# An Arrangement of Helices on a Bacterial Sulfurtransferase

The starting design is a helical minibinder of 84 residues, modelled against a bacterial sulfurtransferase.

Target sequence: MSDILKRIHSPASVRNDPNGNLFGAIPWSEHEAIERAAEIGITMNDNQWDIVLFVRDYYRGRGDEASAREVMKALGEEFAGDGGRKWLYQCFPGGPVNQASFIAGIPIPSGASDPSFGSRL

Starting design: SDIEDFIKRVENQPADDSVLRAARYYIKKTYRKIRRLERELEKAESEGDDDEEARRIKKAIKELRRLLKKLKRLYIKYLRELSQ

A model of the two together, with the target as the first chain:
Amino acid sequence: MSDILKRIHSPASVRNDPNGNLFGAIPWSEHEAIERAAEIGITMNDNQWDIVLFVRDYYRGRGDEASAREVMKALGEEFAGDGGRKWLYQCFPGGPVNQASFIAGIPIPSGASDPSFGSRL
Amino acid sequence: SDIEDFIKRVENQPADDSVLRAARYYIKKTYRKIRRLERELEKAESEGDDDEEARRIKKAIKELRRLLKKLKRLYIKYLRELSQ
Repeated sequence: MSDILKRIHSPASVRNDPNGNLFGAIPWSEHEAIERAAEIGITMNDNQWDIVLFVRDYYRGRGDEASAREVMKALGEEFAGDGGRKWLYQCFPGGPVNQASFIAGIPIPSGASDPSFGSRL
Repeated sequence: SDIEDFIKRVENQPADDSVLRAARYYIKKTYRKIRRLERELEKAESEGDDDEEARRIKKAIKELRRLLKKLKRLYIKYLRELSQ
């Protein structure tokens, strides 16, 4: 199933995605990110872009090994100077890990959407 | 490092808005890492008996400041190419 989805990705889309190629992650483009953000009601300002690019960069280094809690910890540490988790939820009210990963076009880390956690990551 | 890998990937590419956005992201990331290390340095120096740790942190900050300078030059280069 995942190989079929990868074959569906257009080569032209990959070639027009310098941020995706520059971060070495799953093929992706700024246009695709904006479309994904619109689907979940997120406006892509500088703050949202910083978080989304961080999540793609983190995925490049860790792949599927990171859980949602690990990604959230990494986000909190990276953006501590901007306000940490409070600021992250201001940027992504539905959960920074869940929403940023979706917009970034990478697999959502395990546990990001699990209702048993009480609040979405 | 991811910063050096980025610089290597883009230094010969033509300017566009996506490369400019990525360069700005790495500038901010590098600055945040320097500030984090500066706080760690202050802690190591206040403890007094961790001189090797303090020297290691100072070396890391110096290297990151070097990379930040390269990123800023690259960003200005792309700005000129797109804005001129």

The binder rests on its second helix. At one end, S18 lies against target P18 and hydrogen-bonds to target E30. Along the helix, R21, R24 and K28 form salt bridges with target E30, D46 and D50 respectively, while R32 and R36 share target E78. Between them, Y25 covers target D50, L53 and F54. On the first helix, D2 sits near the like charge of target D57.

All structures here are predictions, and every verdict on binding is computed from their interfaces, not measured. Each mutant is made from, and compared with, the best design so far, called the incumbent. Residues belong to the binder unless marked as the target's.

## V10A, R21F and K28R

V10 has no steady partner, R21 pairs with target E30 while lying against target W49 and L53, and K28 pairs with target D50. Substituting all three is predicted to weaken binding. The mutant cannot be placed reliably on the target. Loss of the R21 salt bridge is a plausible cause, though the three effects cannot be separated.

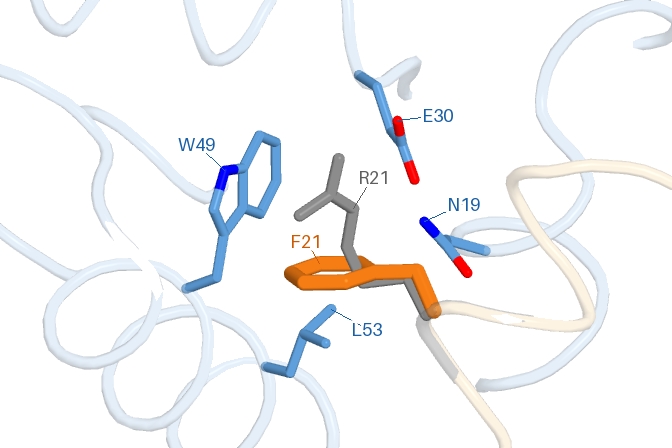
R21F overlaid on the incumbent's pose, with the old side chain gray, the new one orange, and target N19, E30, W49 and L53 blue. The close-ups each come from a single predicted structure, whose polar contacts are dashed; some don't hold up in repeat predictions, and the text doesn't count them.

## R24K

R24 both rests against target D46 and forms a salt bridge with it. Lysine here is predicted to be helpful, and the mutant becomes the incumbent. K24 keeps the salt bridge with less packing. Either basic group can evidently pair with this carboxylate, but the contacts do not explain the preference for lysine.

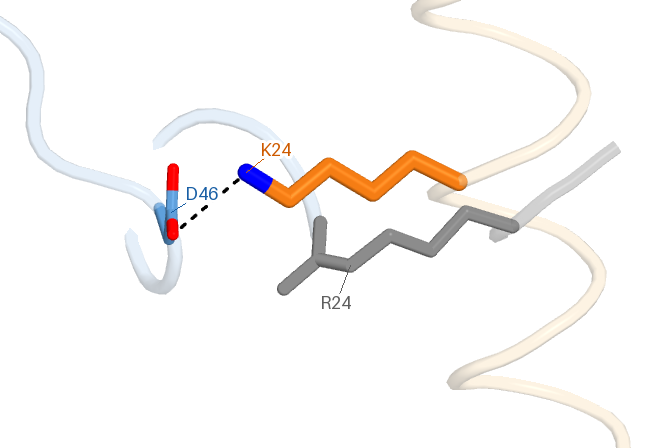
R24K beside target D46.

## D17N and Y25R

D17 only grazes target E30, whereas Y25 lies across target D50, L53 and F54. The double mutant is predicted to bind far worse, and no dependable pose emerges. Although the surroundings are acidic, the leucine and phenylalanine offer a nonpolar patch that probably suits an aromatic ring better than a charged group. D17N may also contribute.

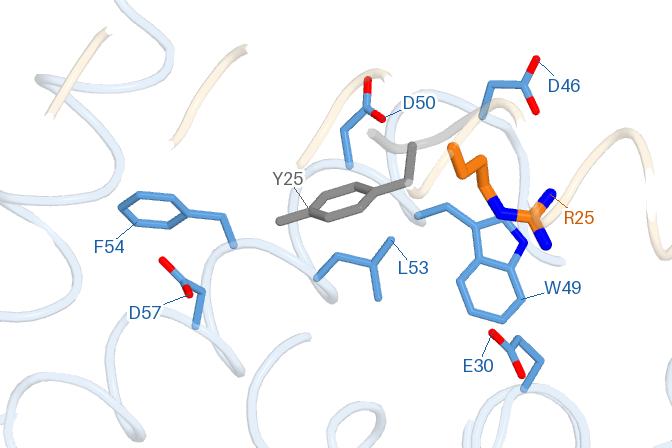
Y25R among target residues including D50, L53, F54 and D57.

## R9E, V19I and K29H

In the incumbent, R9 is near the like charge of target R60, V19 brushes target N19, and K29 forms a salt bridge with target D57. These substitutions are predicted to diminish binding greatly, leaving the binder's position uncertain. Histidine is mostly neutral and shorter than lysine, so it may forfeit the salt bridge, but either accompanying change could be responsible.

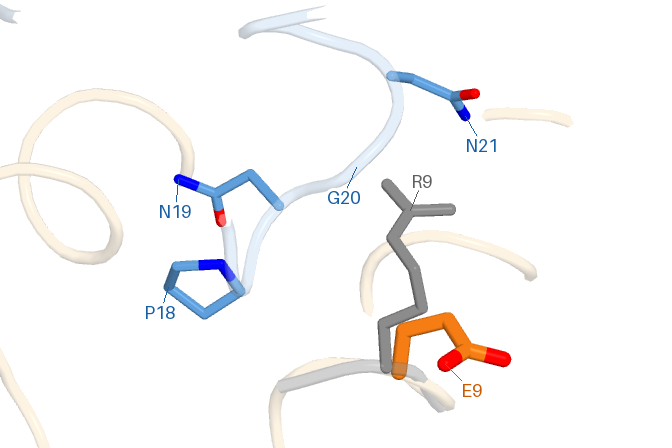
R9E overlaid on the incumbent's pose, near target P18, N19, G20 and N21.

## R21F

This substitution now appears alone, replacing the arginine that touches target E30, W49 and L53. It is predicted to be very harmful, and the model settles on no clear arrangement. Phenylalanine could in principle cover the nonpolar neighbours, but it offers the glutamate no charge. Arginine probably serves both needs, with a long stem for packing and a cationic tip for pairing.

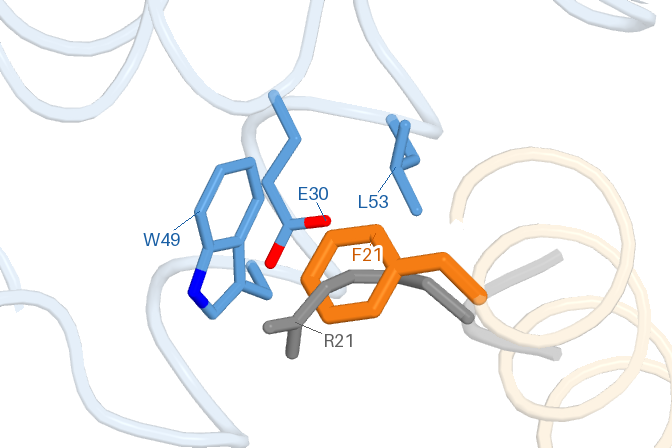
R21F with target E30, W49 and L53.

## A22R

The small side chain of A22 makes only glancing contact with target L22. Arginine is predicted to boost binding, and it joins K24 in the incumbent.

R22 reaches target E30, giving that carboxylate another salt bridge. The binder also shifts: Y25 gains packing and a hydrogen bond with target D57, while R21 leaves target L53. The gain likely comes from extending a positive charge toward an acid that alanine cannot reach, perhaps aided by the new seating.

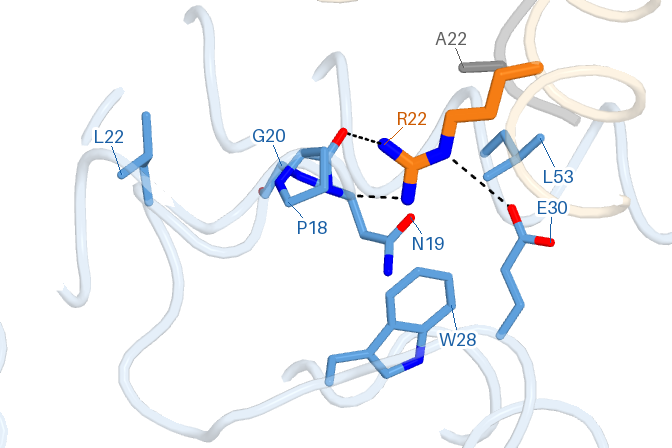
A22R with target residues including P18, N19, L22 and E30.

## S18D and K29Y

S18 hydrogen-bonds to target E30, and K29 pairs with target D57. The mutant is far inferior by the score and lacks a trustworthy pose. Both changes may work against an acidic surface, since aspartate brings a negative charge toward the glutamate and tyrosine removes a positive one.

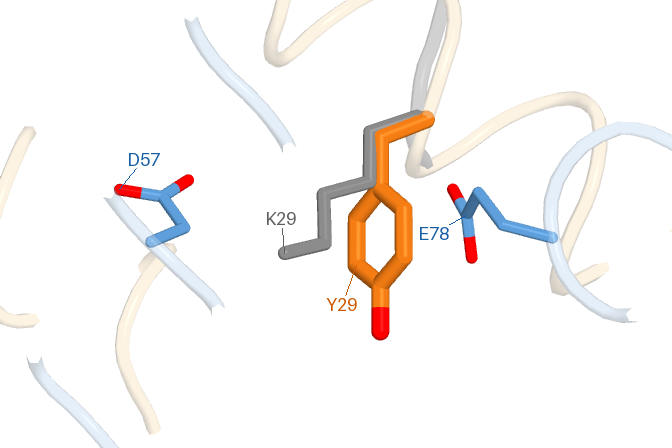
K29Y overlaid on the incumbent's pose, with target D57 and E78.

## R32Q

R32 lies against target E78 and F79 and forms a salt bridge with the former. Glutamine is predicted to weaken binding sharply. Its contacts cannot be assigned with confidence, but it is shorter and uncharged, which suggests that hydrogen-bonding ability alone is insufficient here.

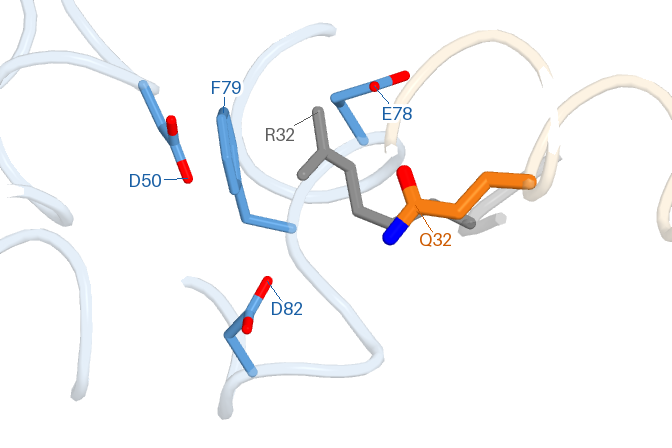
R32Q with target D50, E78, F79 and D82.

## R32F

The same arginine, resting on target E78 and F79, is now exchanged for an aromatic residue. This mutant is predicted to bind much worse, again without a reliable placement. Neither a neutral polar group nor a nonpolar ring replaces R32, so its charge and reach probably matter.

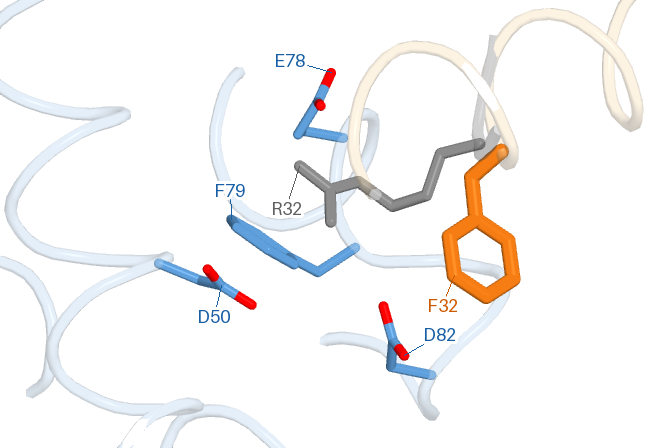
R32F overlaid on the incumbent's pose, with target D50, E78, F79 and D82.

## S18K

Lysine replaces the serine that hydrogen-bonds to target E30. The substitution is predicted to be harmful. K18 lies against target N21 and forms no salt bridge with the glutamate. A long side chain may overshoot a partner that a short hydroxyl meets comfortably, so complementary charge is no guarantee of fit.

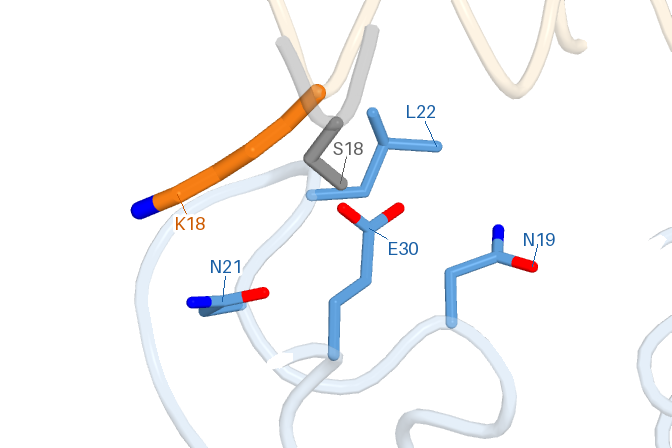
S18K with target N19, N21, L22 and E30.

## R9I

In the current incumbent, R9 on the first helix has no lasting contact with the target. Isoleucine is predicted to be harmless, with no clear benefit, and the incumbent is retained. I9 finds no steady partner either, which probably explains why so large a chemical change matters so little.

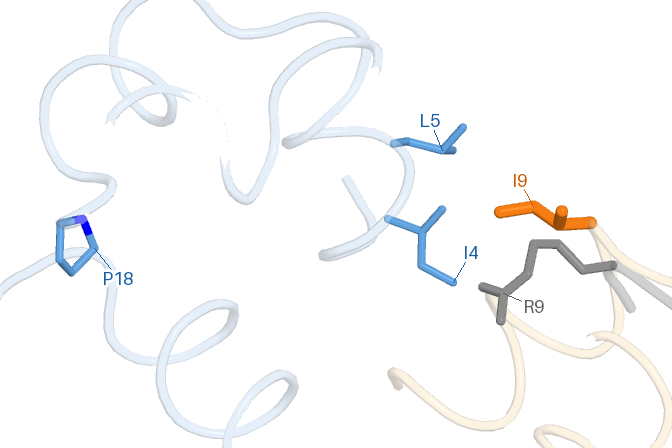
R9I with target I4, L5 and P18.

## R9K, R22E and K28Q

R9 is unengaged, while R22 and K28 form salt bridges with target E30 and D50 respectively. The triple substitution is predicted to diminish binding severely, and the pose becomes indeterminate. Reversing one charge and removing another likely undoes both pairings, although their shares of the loss are unknown.

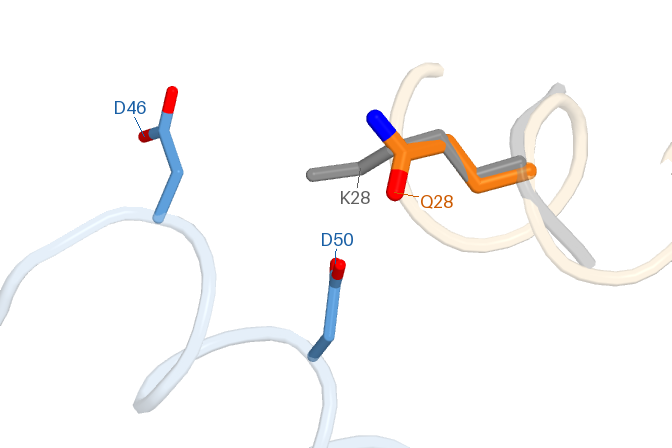
K28Q overlaid on the incumbent's pose, with target D46 and D50.

## R21M and R22Q

Both arginines pair with target E30, and R21 also leans on target W49. Replacing them is predicted to be highly harmful. No convincing complex results. Methionine retains a flexible nonpolar chain and glutamine can donate hydrogen bonds, so the likely deficit is the positive charge around the glutamate.

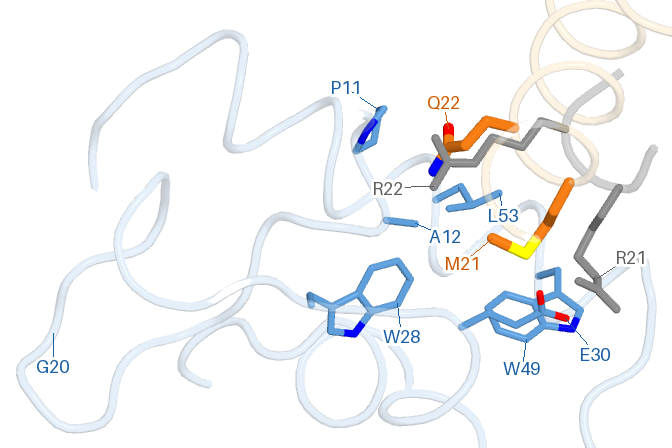
R21M and R22Q with target residues including W28, E30, W49 and L53.

## R21K and R36K

R21 engages target E30 and W49, while R36 pairs with target E78 farther along the helix. The double lysine mutant is predicted to bind far worse, with no well-defined pose. Because charge is conserved, the result points to arginine's longer reach or broad hydrogen-bonding head at one or both sites. The exchange favored at position 24 is thus no general rule.

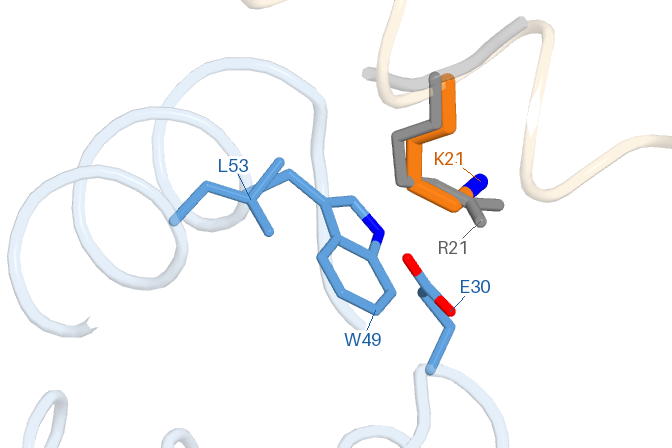
R21K with target E30, W49 and L53.

## R9K, Y25K and R36L

R9 has no steady contact, and R36 pairs with target E78. Y25 covers target D50, L53, F54 and D57, hydrogen-bonding to that last residue and to the backbone of target F54. The mutant is greatly inferior by the score and cannot be positioned with assurance. Losing the tyrosine's packing, the R36 salt bridge, or both could account for this.

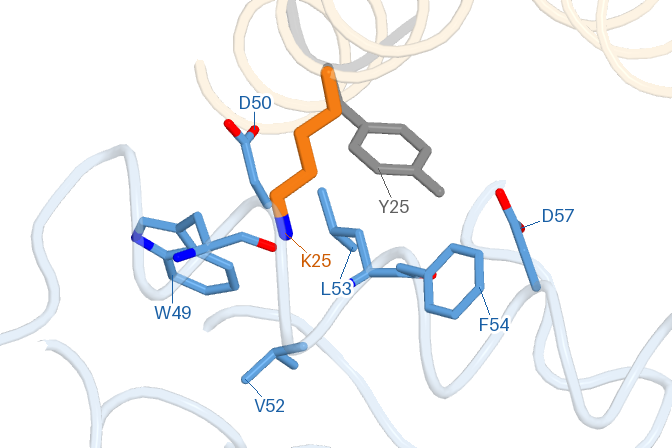
Y25K overlaid on the incumbent's pose, with target residues including D50, L53, F54 and D57.

## D2F and R9L

On the first helix, D2 sits near the negative charge of target D57, and R9 remains without a partner. The pair of substitutions is predicted to strengthen binding, and both pass into the incumbent.

F2 settles against target D57, R60 and G61, and L9 meets target I4. As the pose adjusts, R22 pairs with target D57 and K29 with target E78. Meanwhile S18 loses its hydrogen bond to target E30, and Y25 withdraws from target D57. Trading charge repulsion for packing is a reasonable explanation. The neutral R9I result hints that position 2 matters more, but neither substitution is tested alone.

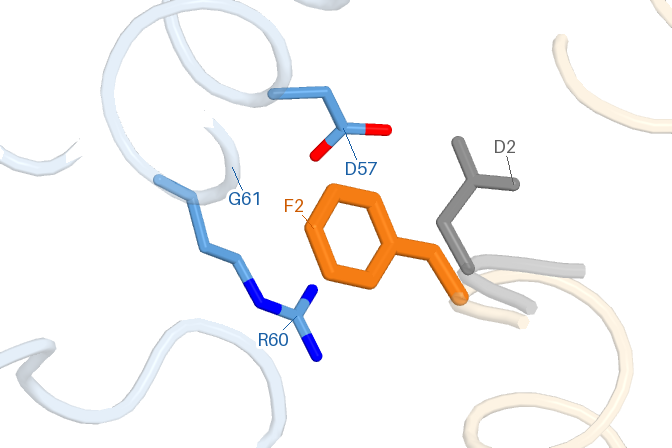
D2F with target D57, R60 and G61.

## F2I, F6M and Y25D

F2 rests on target D57, R60 and G61, F6 has no persistent contact, and Y25 covers target D50, L53 and F54. This combination is predicted to weaken binding greatly, and its geometry is unresolved. Aspartate at position 25 would remove the ring and set a negative charge beside target D50. That is a likely liability, though the first-helix changes may add to it.

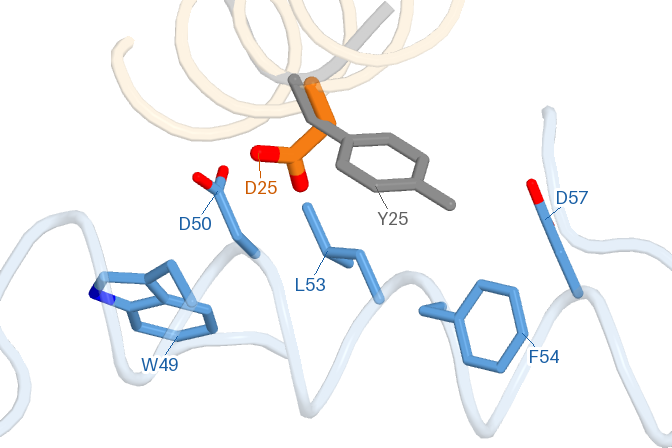
Y25D overlaid on the incumbent's pose, with target W49, D50, L53, F54 and D57.

## D5E, K29H and K58R

D5 scarcely reaches target R60, K29 now pairs with target E78, and K58 on the third helix has no steady target contact. The mutant is predicted to bind better and becomes the incumbent.

E5, longer by one methylene, forms a salt bridge with target R60. H29 hydrogen-bonds to target E78, and R58 stays unengaged. In the shifted pose, S18 regains its hydrogen bond to target E30, R22 trades target D57 for target E30, and R32 adds a salt bridge with target D82. R21 loses its packing on target E30.

The glutamate's reach and the reseating plausibly contribute, but no single substitution can be credited. K29H also appears in an earlier losing mutant, so either its effect depends on context or its companions decide the result.

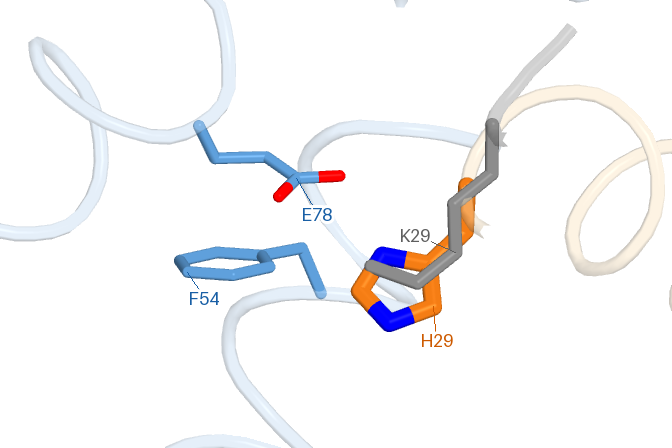
K29H with target F54 and E78.

## The resulting design

The best design overall carries D2F, D5E, R9L, A22R, R24K, K29H and K58R. It is predicted to bind far better than the starting design, and its interface is modelled with confidence.

Final design: SFIEEFIKLVENQPADDSVLRRAKYYIKHTYRKIRRLERELEKAESEGDDDEEARRIRKAIKELRRLLKKLKRLYIKYLRELSQ

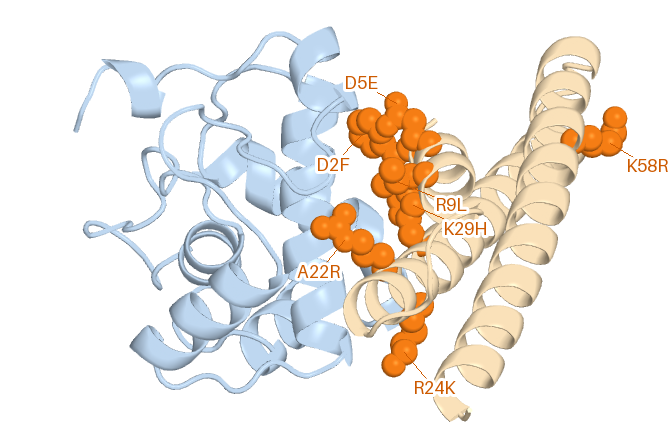
The whole final complex, with the target pale blue, the binder pale orange, and side chains that differ from the start as orange spheres.

## What this target asks of a binder

The predictions favor a helix whose basic side chains follow the target's acids. R21 and R22 converge on target E30, with R22 also hydrogen-bonding to target N19 and the backbone of target P18. K24 and K28 meet target D46 and D50. R32 pairs with target D50, E78 and D82, and R36 joins it at target E78. Single substitutions support arginine at 21, 22 and 32 and lysine at 24; the evidence at 28 and 36 comes only from combinations.

Among these charges, the favored design keeps tyrosine at 25 over target L53 and F54, a small hydroxyl at 18, and hydrogen bonds from Y26 and H29 to target D57 and E78. The first helix adds an aromatic residue at 2, a glutamate at 5 for target R60, and a leucine at the more tolerant position 9, which finally rests on target P18.

The predictions disfavor neutralizing R21 or R32 and lengthening position 18 to lysine. Judging from combined substitutions, they also disfavor placing acids beside target E30 and replacing Y25 with a charge of either sign. Positive charge appears useful where its reach and shape fit a particular carboxylate and the aromatic packing is left intact.